Side-chain replacements in a nanobody against Sigma-54 modulation protein

The target is Sigma-54 modulation protein: MKTQIQFVNTDSQISAEQLVQRKLDKLENKYDFIISADVLFKEENDNTGKGKTCAIRLSLPGPIIHASSNEESFEAAAAESVKDVEKQLKRKKEEMKDHQQR

The starting nanobody, numbered sequentially along its chain, is: DVQLVESGGGLVQAGGSLRLSCAASGFTIRDYGMYWGRQAPGKGREWVSGIREDGDKARYASSVKGRFTISRDNAKNTLYLQMNNLKPEDTALYYCARLDTSGPRFKLYWGQGTQVTVSS

Predicted complex (target, then binder):
Amino acid sequence: MKTQIQFVNTDSQISAEQLVQRKLDKLENKYDFIISADVLFKEENDNTGKGKTCAIRLSLPGPIIHASSNEESFEAAAAESVKDVEKQLKRKKEEMKDHQQR
Amino acid sequence: DVQLVESGGGLVQAGGSLRLSCAASGFTIRDYGMYWGRQAPGKGREWVSGIREDGDKARYASSVKGRFTISRDNAKNTLYLQMNNLKPEDTALYYCARLDTSGPRFKLYWGQGTQVTVSS
């Protein structure tokens, strides 16, 4: 699938980029109806030691799926956002199975 | 029509200063996070500085912190980058950007850029 990864208001990080790409590649293997992925890493001012955000939008047949997480590292934020979109993908896949009678 | 037009670049000796301007049209800069980036020949784009829509806090890349200052004038709809104590490694095409997250995709709008060249 086409995947776009952008870093805004922070320097890019190869480790976070590679991690989210690897996780999205695994999702594509499980959920072949994913059309494209758009990932935004952004740093926010945060007094709690967090402030590393990862937003993911997946293009699907029908409405898009999106999730965003704010964590202490971009890697942690990416992992949480991937978990969130996978939960939505599982639900979508089960709905598609119900419509496909055998 | 979203437009960003950078100006104020030029040739300057090391240790010198320049002030870059980014004139925005088609939107109100007060309502958006605004950013400066730069690209040296043969290199990828590097984030330089950003300022949020609330205008409260600015962020800077470590390579420019203490030397560069981002600001905006909402009445003139213009973003600025004051660059002091310039070094040859600051030589690059400088561009401003606006992030748009309102659509289905995350989009950065950039200007054409203004060239800064720092000689020793």
């Amino acid at each position: 699938m086409k995947t776009q990864i952008q870093f805004v208001n922070t320097d890019s990080q190869i480790s976070a980029e590679q991690l989210v790409q690897r996780k999205l590649d695994k999702l594509e293997n499980k959920y072949d109806f994913i059309i494209s992925a758009d990932v935004l890493f952004k740093e926010e001012n945060d007094n709690t030691g967090k402030g590393k955000t990862c937003a993911i939008r997946l293009s699907l047949p029908g409405p898009i799926i999106h999730a965003s997480s704010n964590e202490e590292s971009f890697e942690a934020a990416a992992a949480e956002s991937v978990k969130d979109v996978e939960k939505q993908l599982k639900r979508k896949k089960e709905e598609m199975k119900d419509h496909q009678q055998r | 029509d979203v437009q960003l037009v950078e100006s104020g670049g030029g040739l300057v000796q090391a240790g010198g200063s320049l002030r870059l301007s980014c004139a925005a049209s088609g939107f109100t800069i007060r309502d958006y996070g605004m950013y400066w980036g730069r690209q040296a020949p043969g290199k990828g784009r590097e984030w330089v500085s950003g300022i949020r829509e609330d205008g409260d806090k600015a962020r800077y890349a470590s390579s420019v912190k203490g030397r560069f200052t981002i600001s905006r004038d909402n009445a003139k709809n213009t973003l600025y980058l004051q660059m002091n104590n310039l070094k040859p490694e600051d030589t690059a095409l400088y561009y401003c950007a606006r992030l748009d997250t309102s659509g289905p995709r995350f989009k950065l709008y950039w200007g054409q850029g203004t060239q800064v060249t720092v000689s020793s």

Every structure and binding outcome here is a prediction from a modeled interface, with nothing measured.

Mutant 1. Changing F to S at position 106, in the nanobody's CDR3 loop, sends computed binding far down. In the parent sequence, the best design so far, F106 lies against the target's D38, V39, L40, A55 and R57 and makes backbone hydrogen bonds to its Q6 and D38. The mutant has no reliable bound pose, probably because serine cannot cover the strand surface that the ring does.

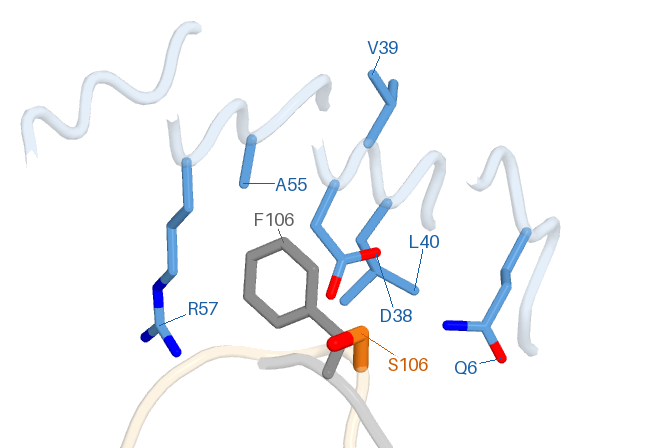
F to S at position 106 on the parent's pose, with the old side chain gray, the new one orange and target residues, including D38, L40 and R57, blue. Here and below, any dashes link polar atoms that lie close in one sampled model; the text goes by what most predictions agree on, which may be fewer bonds.

Mutant 2. G to E at position 103, also in CDR3, is expected to hurt badly. The glycine makes a backbone hydrogen bond to target R57, and with glutamate the nanobody cannot be placed with confidence. Such a close approach may leave no room for a large side chain.

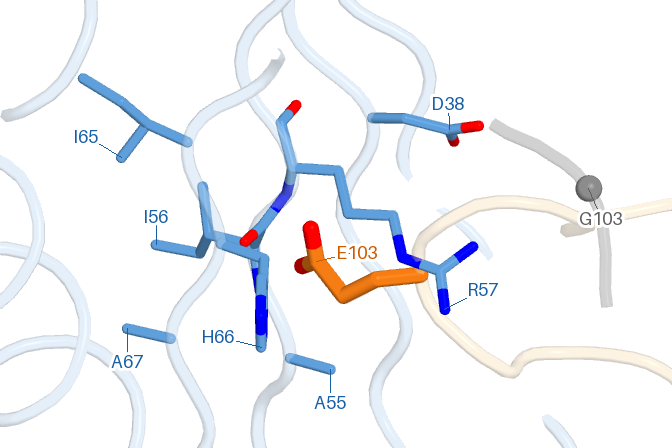
G to E at position 103, overlaid on the parent's pose near target A55, R57 and H66.

Mutant 3. With K to D at position 57, in CDR2, computed binding goes up sharply. Lysine only rests against target N45, whereas aspartate also hydrogen-bonds to it, suggesting that a short polar group suits this loop's amide. Elsewhere, nanobody G50 gains a backbone hydrogen bond to target N9, and nanobody R52 now touches target E44. This mutant becomes the parent sequence.

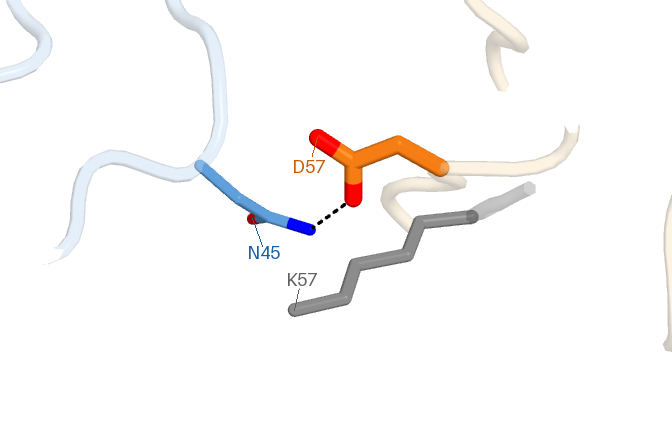
K to D at position 57, beside target N45.

Mutant 4. R to A at position 59, in CDR2, lowers computed binding steeply. The arginine hydrogen-bonds to the backbone of target N9, forms a salt bridge with target E43 and lies along the neighboring E44 and N45. Alanine has neither the reach nor the charge for this, which likely explains why no convincing complex emerges.

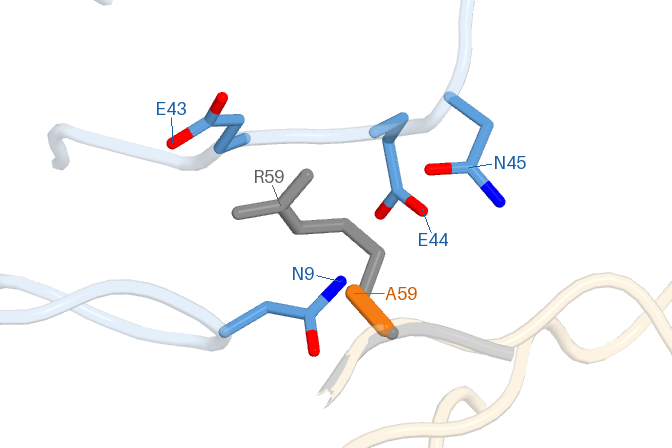
R to A at position 59, set in the parent's pose with target N9, E43, E44 and N45.

Mutant 5. The replacement D to F at position 57 is expected to hurt a great deal. Aspartate hydrogen-bonds to target N45, while the mutant's placement is uncertain. A bulky ring with no polar group seems a poor partner for that asparagine.

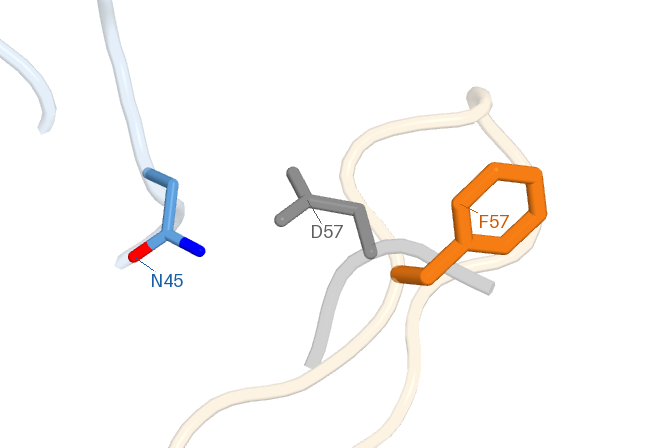
D to F at position 57, drawn on the parent's pose next to target N45.

Mutant 6. After G to Y at position 103, computed binding falls far below the parent's. No dependable pose shows whether the backbone hydrogen bond to target R57 survives. An acid and an aromatic have now both fared poorly here, which points to a need for glycine's small size or backbone freedom.

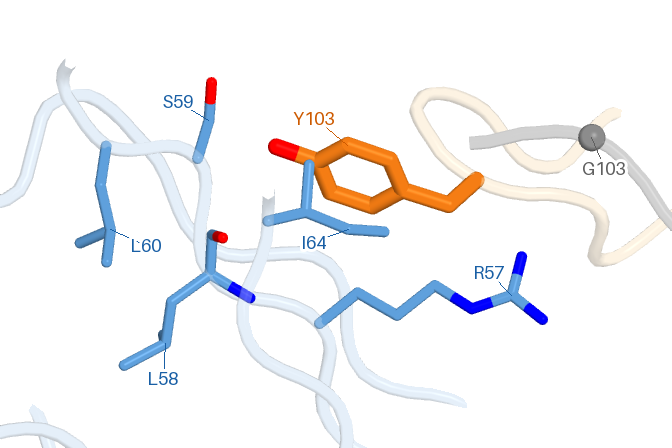
G to Y at position 103, overlaid on the parent's pose near target R57, S59 and I64.

Mutant 7. L to W at position 99, in CDR3, takes computed binding down a long way. Leucine sits against the target's V8 and L40, a hydrophobic pair on its strands. Tryptophan is hydrophobic too, but it yields no trustworthy pose, perhaps because its double ring is too large for the space.

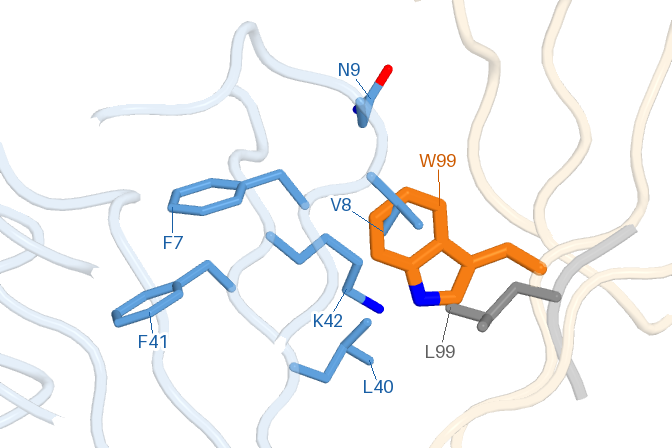
L to W at position 99, placed in the parent's pose among target V8, N9, L40 and K42.

Mutant 8. G to A at position 50, in CDR2, is expected to hurt severely. The parent's glycine makes a backbone hydrogen bond to target N9, and the mutant has no clear placement. Alanine could in principle make the same bond, so the trouble may be crowding by its methyl group or a shift in backbone shape.

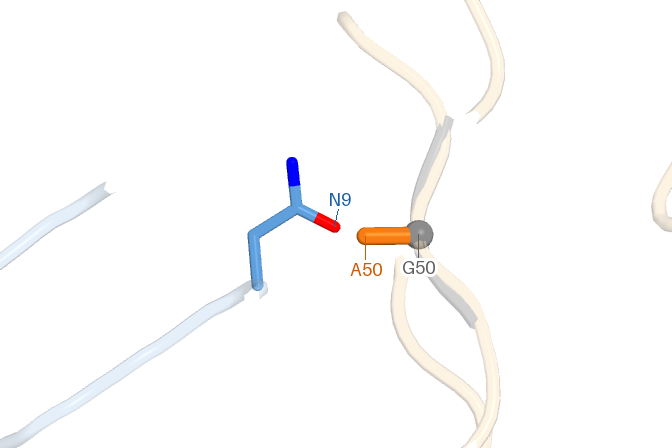
G to A at position 50, shown on the parent's pose with target N9.

Mutant 9. Changing R to W at position 105, in CDR3, brings a large drop in computed binding. In the current parent, this arginine only grazes the target's D38 and R57, so its contacts do little to explain why the mutant lacks a credible pose. Losing a positive charge near that aspartate could matter, as could the added bulk.

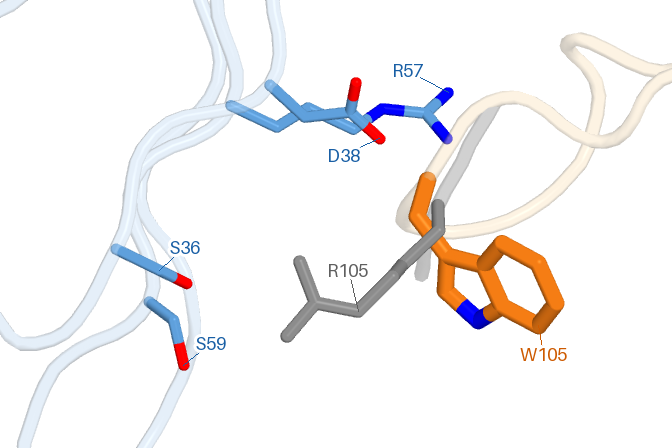
R to W at position 105, laid over the parent's pose near target S36, D38 and R57.

Mutant 10. With R to I at position 59, computed binding goes down heavily. Arginine links the target's N9 to its stretch from E43 to N45, and isoleucine leaves the complex unresolved. As with alanine, the likely problem is that a shorter, nonpolar side chain cannot supply the salt bridge or the hydrogen bond.

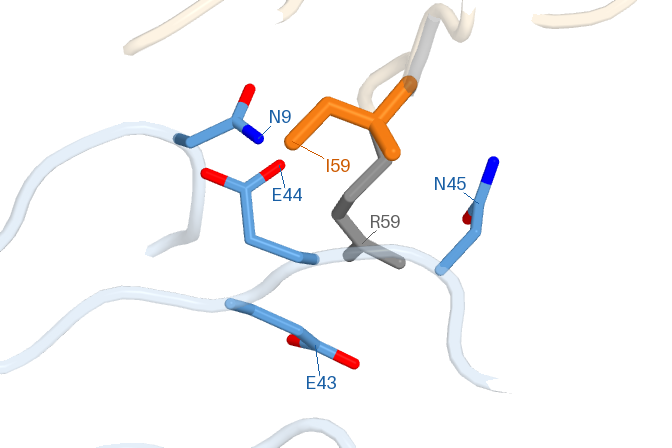
R to I at position 59, on the parent's pose beside target N9, E43, E44 and N45.

Mutant 11. F to R at position 106 is expected to hurt greatly. Phenylalanine spans a patch that includes the target's V39, L40 and A55, and arginine gives no reliable arrangement, even with target D38 nearby as a possible partner. Together with the serine result, this suggests that the site favors a broad nonpolar face.

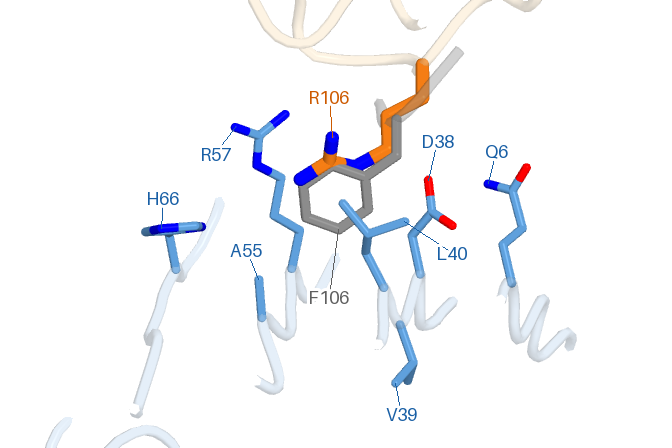
F to R at position 106, set in the parent's pose among target D38, L40, A55 and R57.

Mutant 12. The replacement P to G at position 104, in CDR3, pushes computed binding far down. Proline just brushes the target's R57 and I64, so lost contacts hardly account for the mutant's uncertain pose. Its rigid ring may instead hold the loop in a shape that presents the nanobody's G103 and F106.

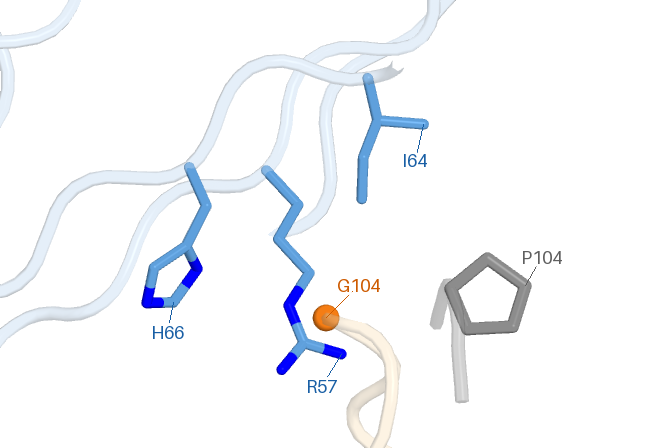
P to G at position 104, drawn on the parent's pose with target R57, I64 and H66.

Mutant 13. On changing L to V at position 99, computed binding drops sharply. Leucine reaches the target's V8 and L40, while valine, one carbon smaller and branched nearer the backbone, produces no convincing fit. Since tryptophan also hurts, size and shape appear to matter here beyond hydrophobicity.

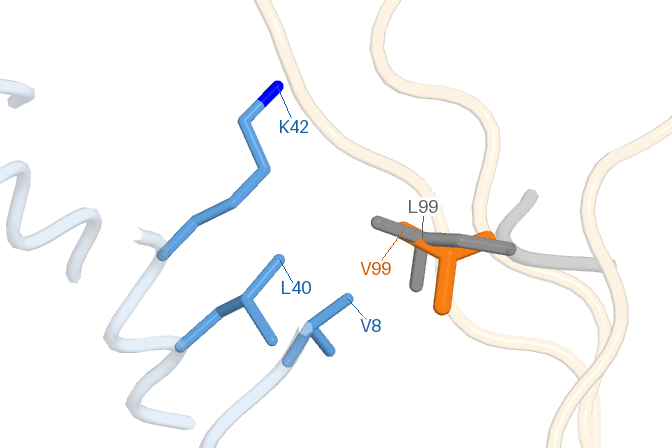
L to V at position 99, with target V8, L40 and K42.

Mutant 14. D to S at position 57 leaves computed binding about where it is. Serine keeps the hydrogen bond to target N45, though it loses aspartate's snug contact with that residue. A small hydrogen-bonding side chain therefore seems sufficient, even without a negative charge. The parent sequence keeps D57.

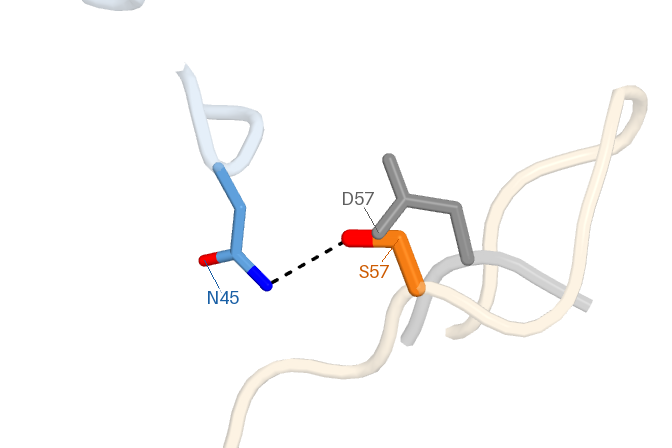
D to S at position 57, next to target N45.

Mutant 15. R to E at position 52, in CDR2, is expected to help. The parent's arginine touches target E44, and in the starting design it sits near the like charge of target K42. Glutamate lies against that lysine, forms a salt bridge with it and hydrogen-bonds to target N9. These gains apparently outweigh the loss of the backbone bond from nanobody G50 to target N9, and this mutant becomes the parent sequence.

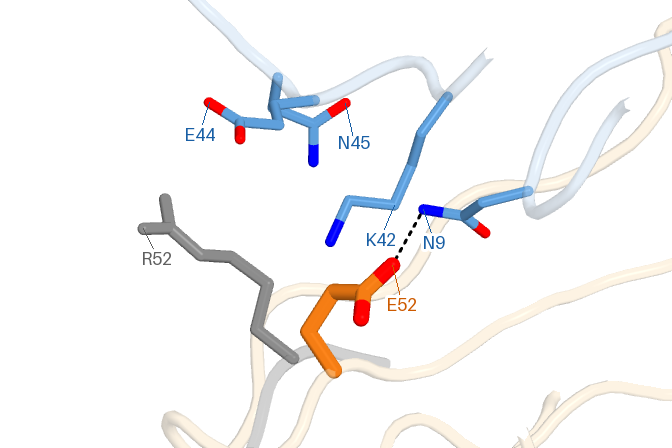
R to E at position 52, among target N9, K42, E44 and N45.

Mutant 16. With L to D at position 108, in CDR3, computed binding goes down by a wide margin. Leucine rests on target V8, and the mutant cannot be positioned reliably. A carboxylate is costly to bury against a valine, which is a plausible cause.

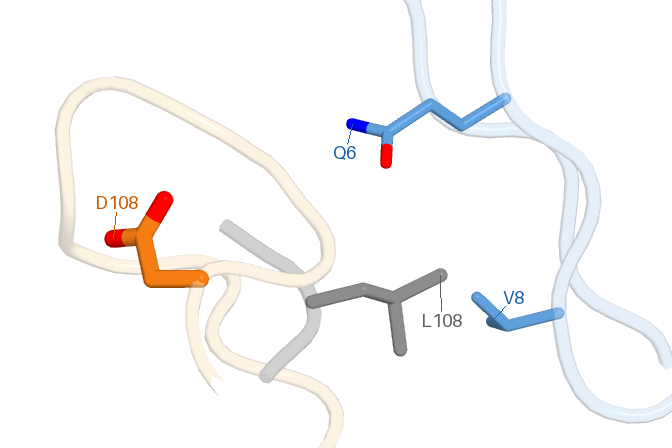
L to D at position 108, overlaid on the parent's pose near target Q6 and V8.

Mutant 17. L to E at position 99 is expected to hurt badly. Leucine's contact with the target's V8 and L40 gives way to an ill-defined complex. Any attraction to nearby target K42 presumably cannot repay the cost of putting a charge on this hydrophobic patch.

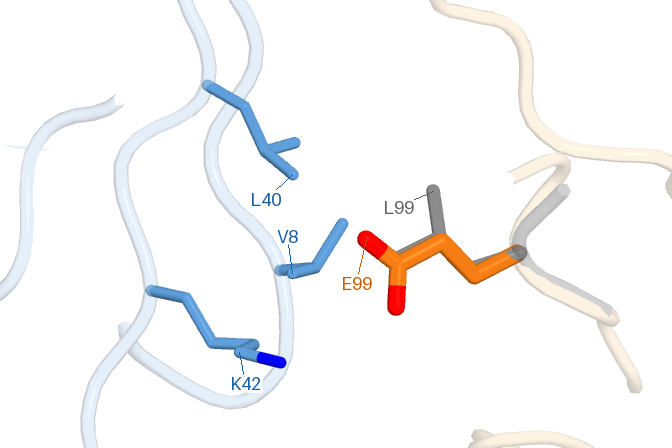
L to E at position 99, on the parent's pose with target V8, L40 and K42.

The best design of the series is mutant 15, which carries K to D at position 57 and R to E at position 52. Its computed binding is far above that of the start, and its modeled interface is moderately confident.

Its sequence is: DVQLVESGGGLVQAGGSLRLSCAASGFTIRDYGMYWGRQAPGKGREWVSGIEEDGDDARYASSVKGRFTISRDNAKNTLYLQMNNLKPEDTALYYCARLDTSGPRFKLYWGQGTQVTVSS

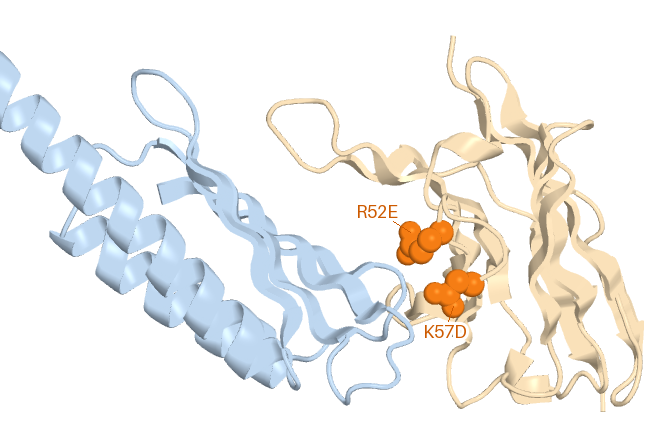
The whole final complex, with the target pale blue, the nanobody pale orange and its replaced side chains, E52 and D57, as orange spheres.

The predictions favor a binder that covers the target's strands with well-fitted nonpolar side chains. That means phenylalanine at 106 over target V39, L40 and A55, leucine at 99 against target V8 and L40, and leucine at 108 on that same valine. The surrounding loop does best with G103, whose backbone bonds to target R57, with P104, and with R105, which in the final model hydrogen-bonds to target S36 and pairs with target D38. The nanobody's Y35, W47, A58 and T101 also make contacts, but no mutant tests them.

On the CDR2 side, the predictions favor matched charges and hydrogen bonds: glutamate at 52 for target K42 and N9, arginine at 59 for target E43 and N9, and a small polar residue such as aspartate or serine at 57 for target N45. They argue against enlarging the binder's glycines at 50 and 103, resizing its L99, putting charge at 99, 106 or 108, shrinking F106, or trading the polar side chains at 57, 59 and 105 for hydrophobic ones.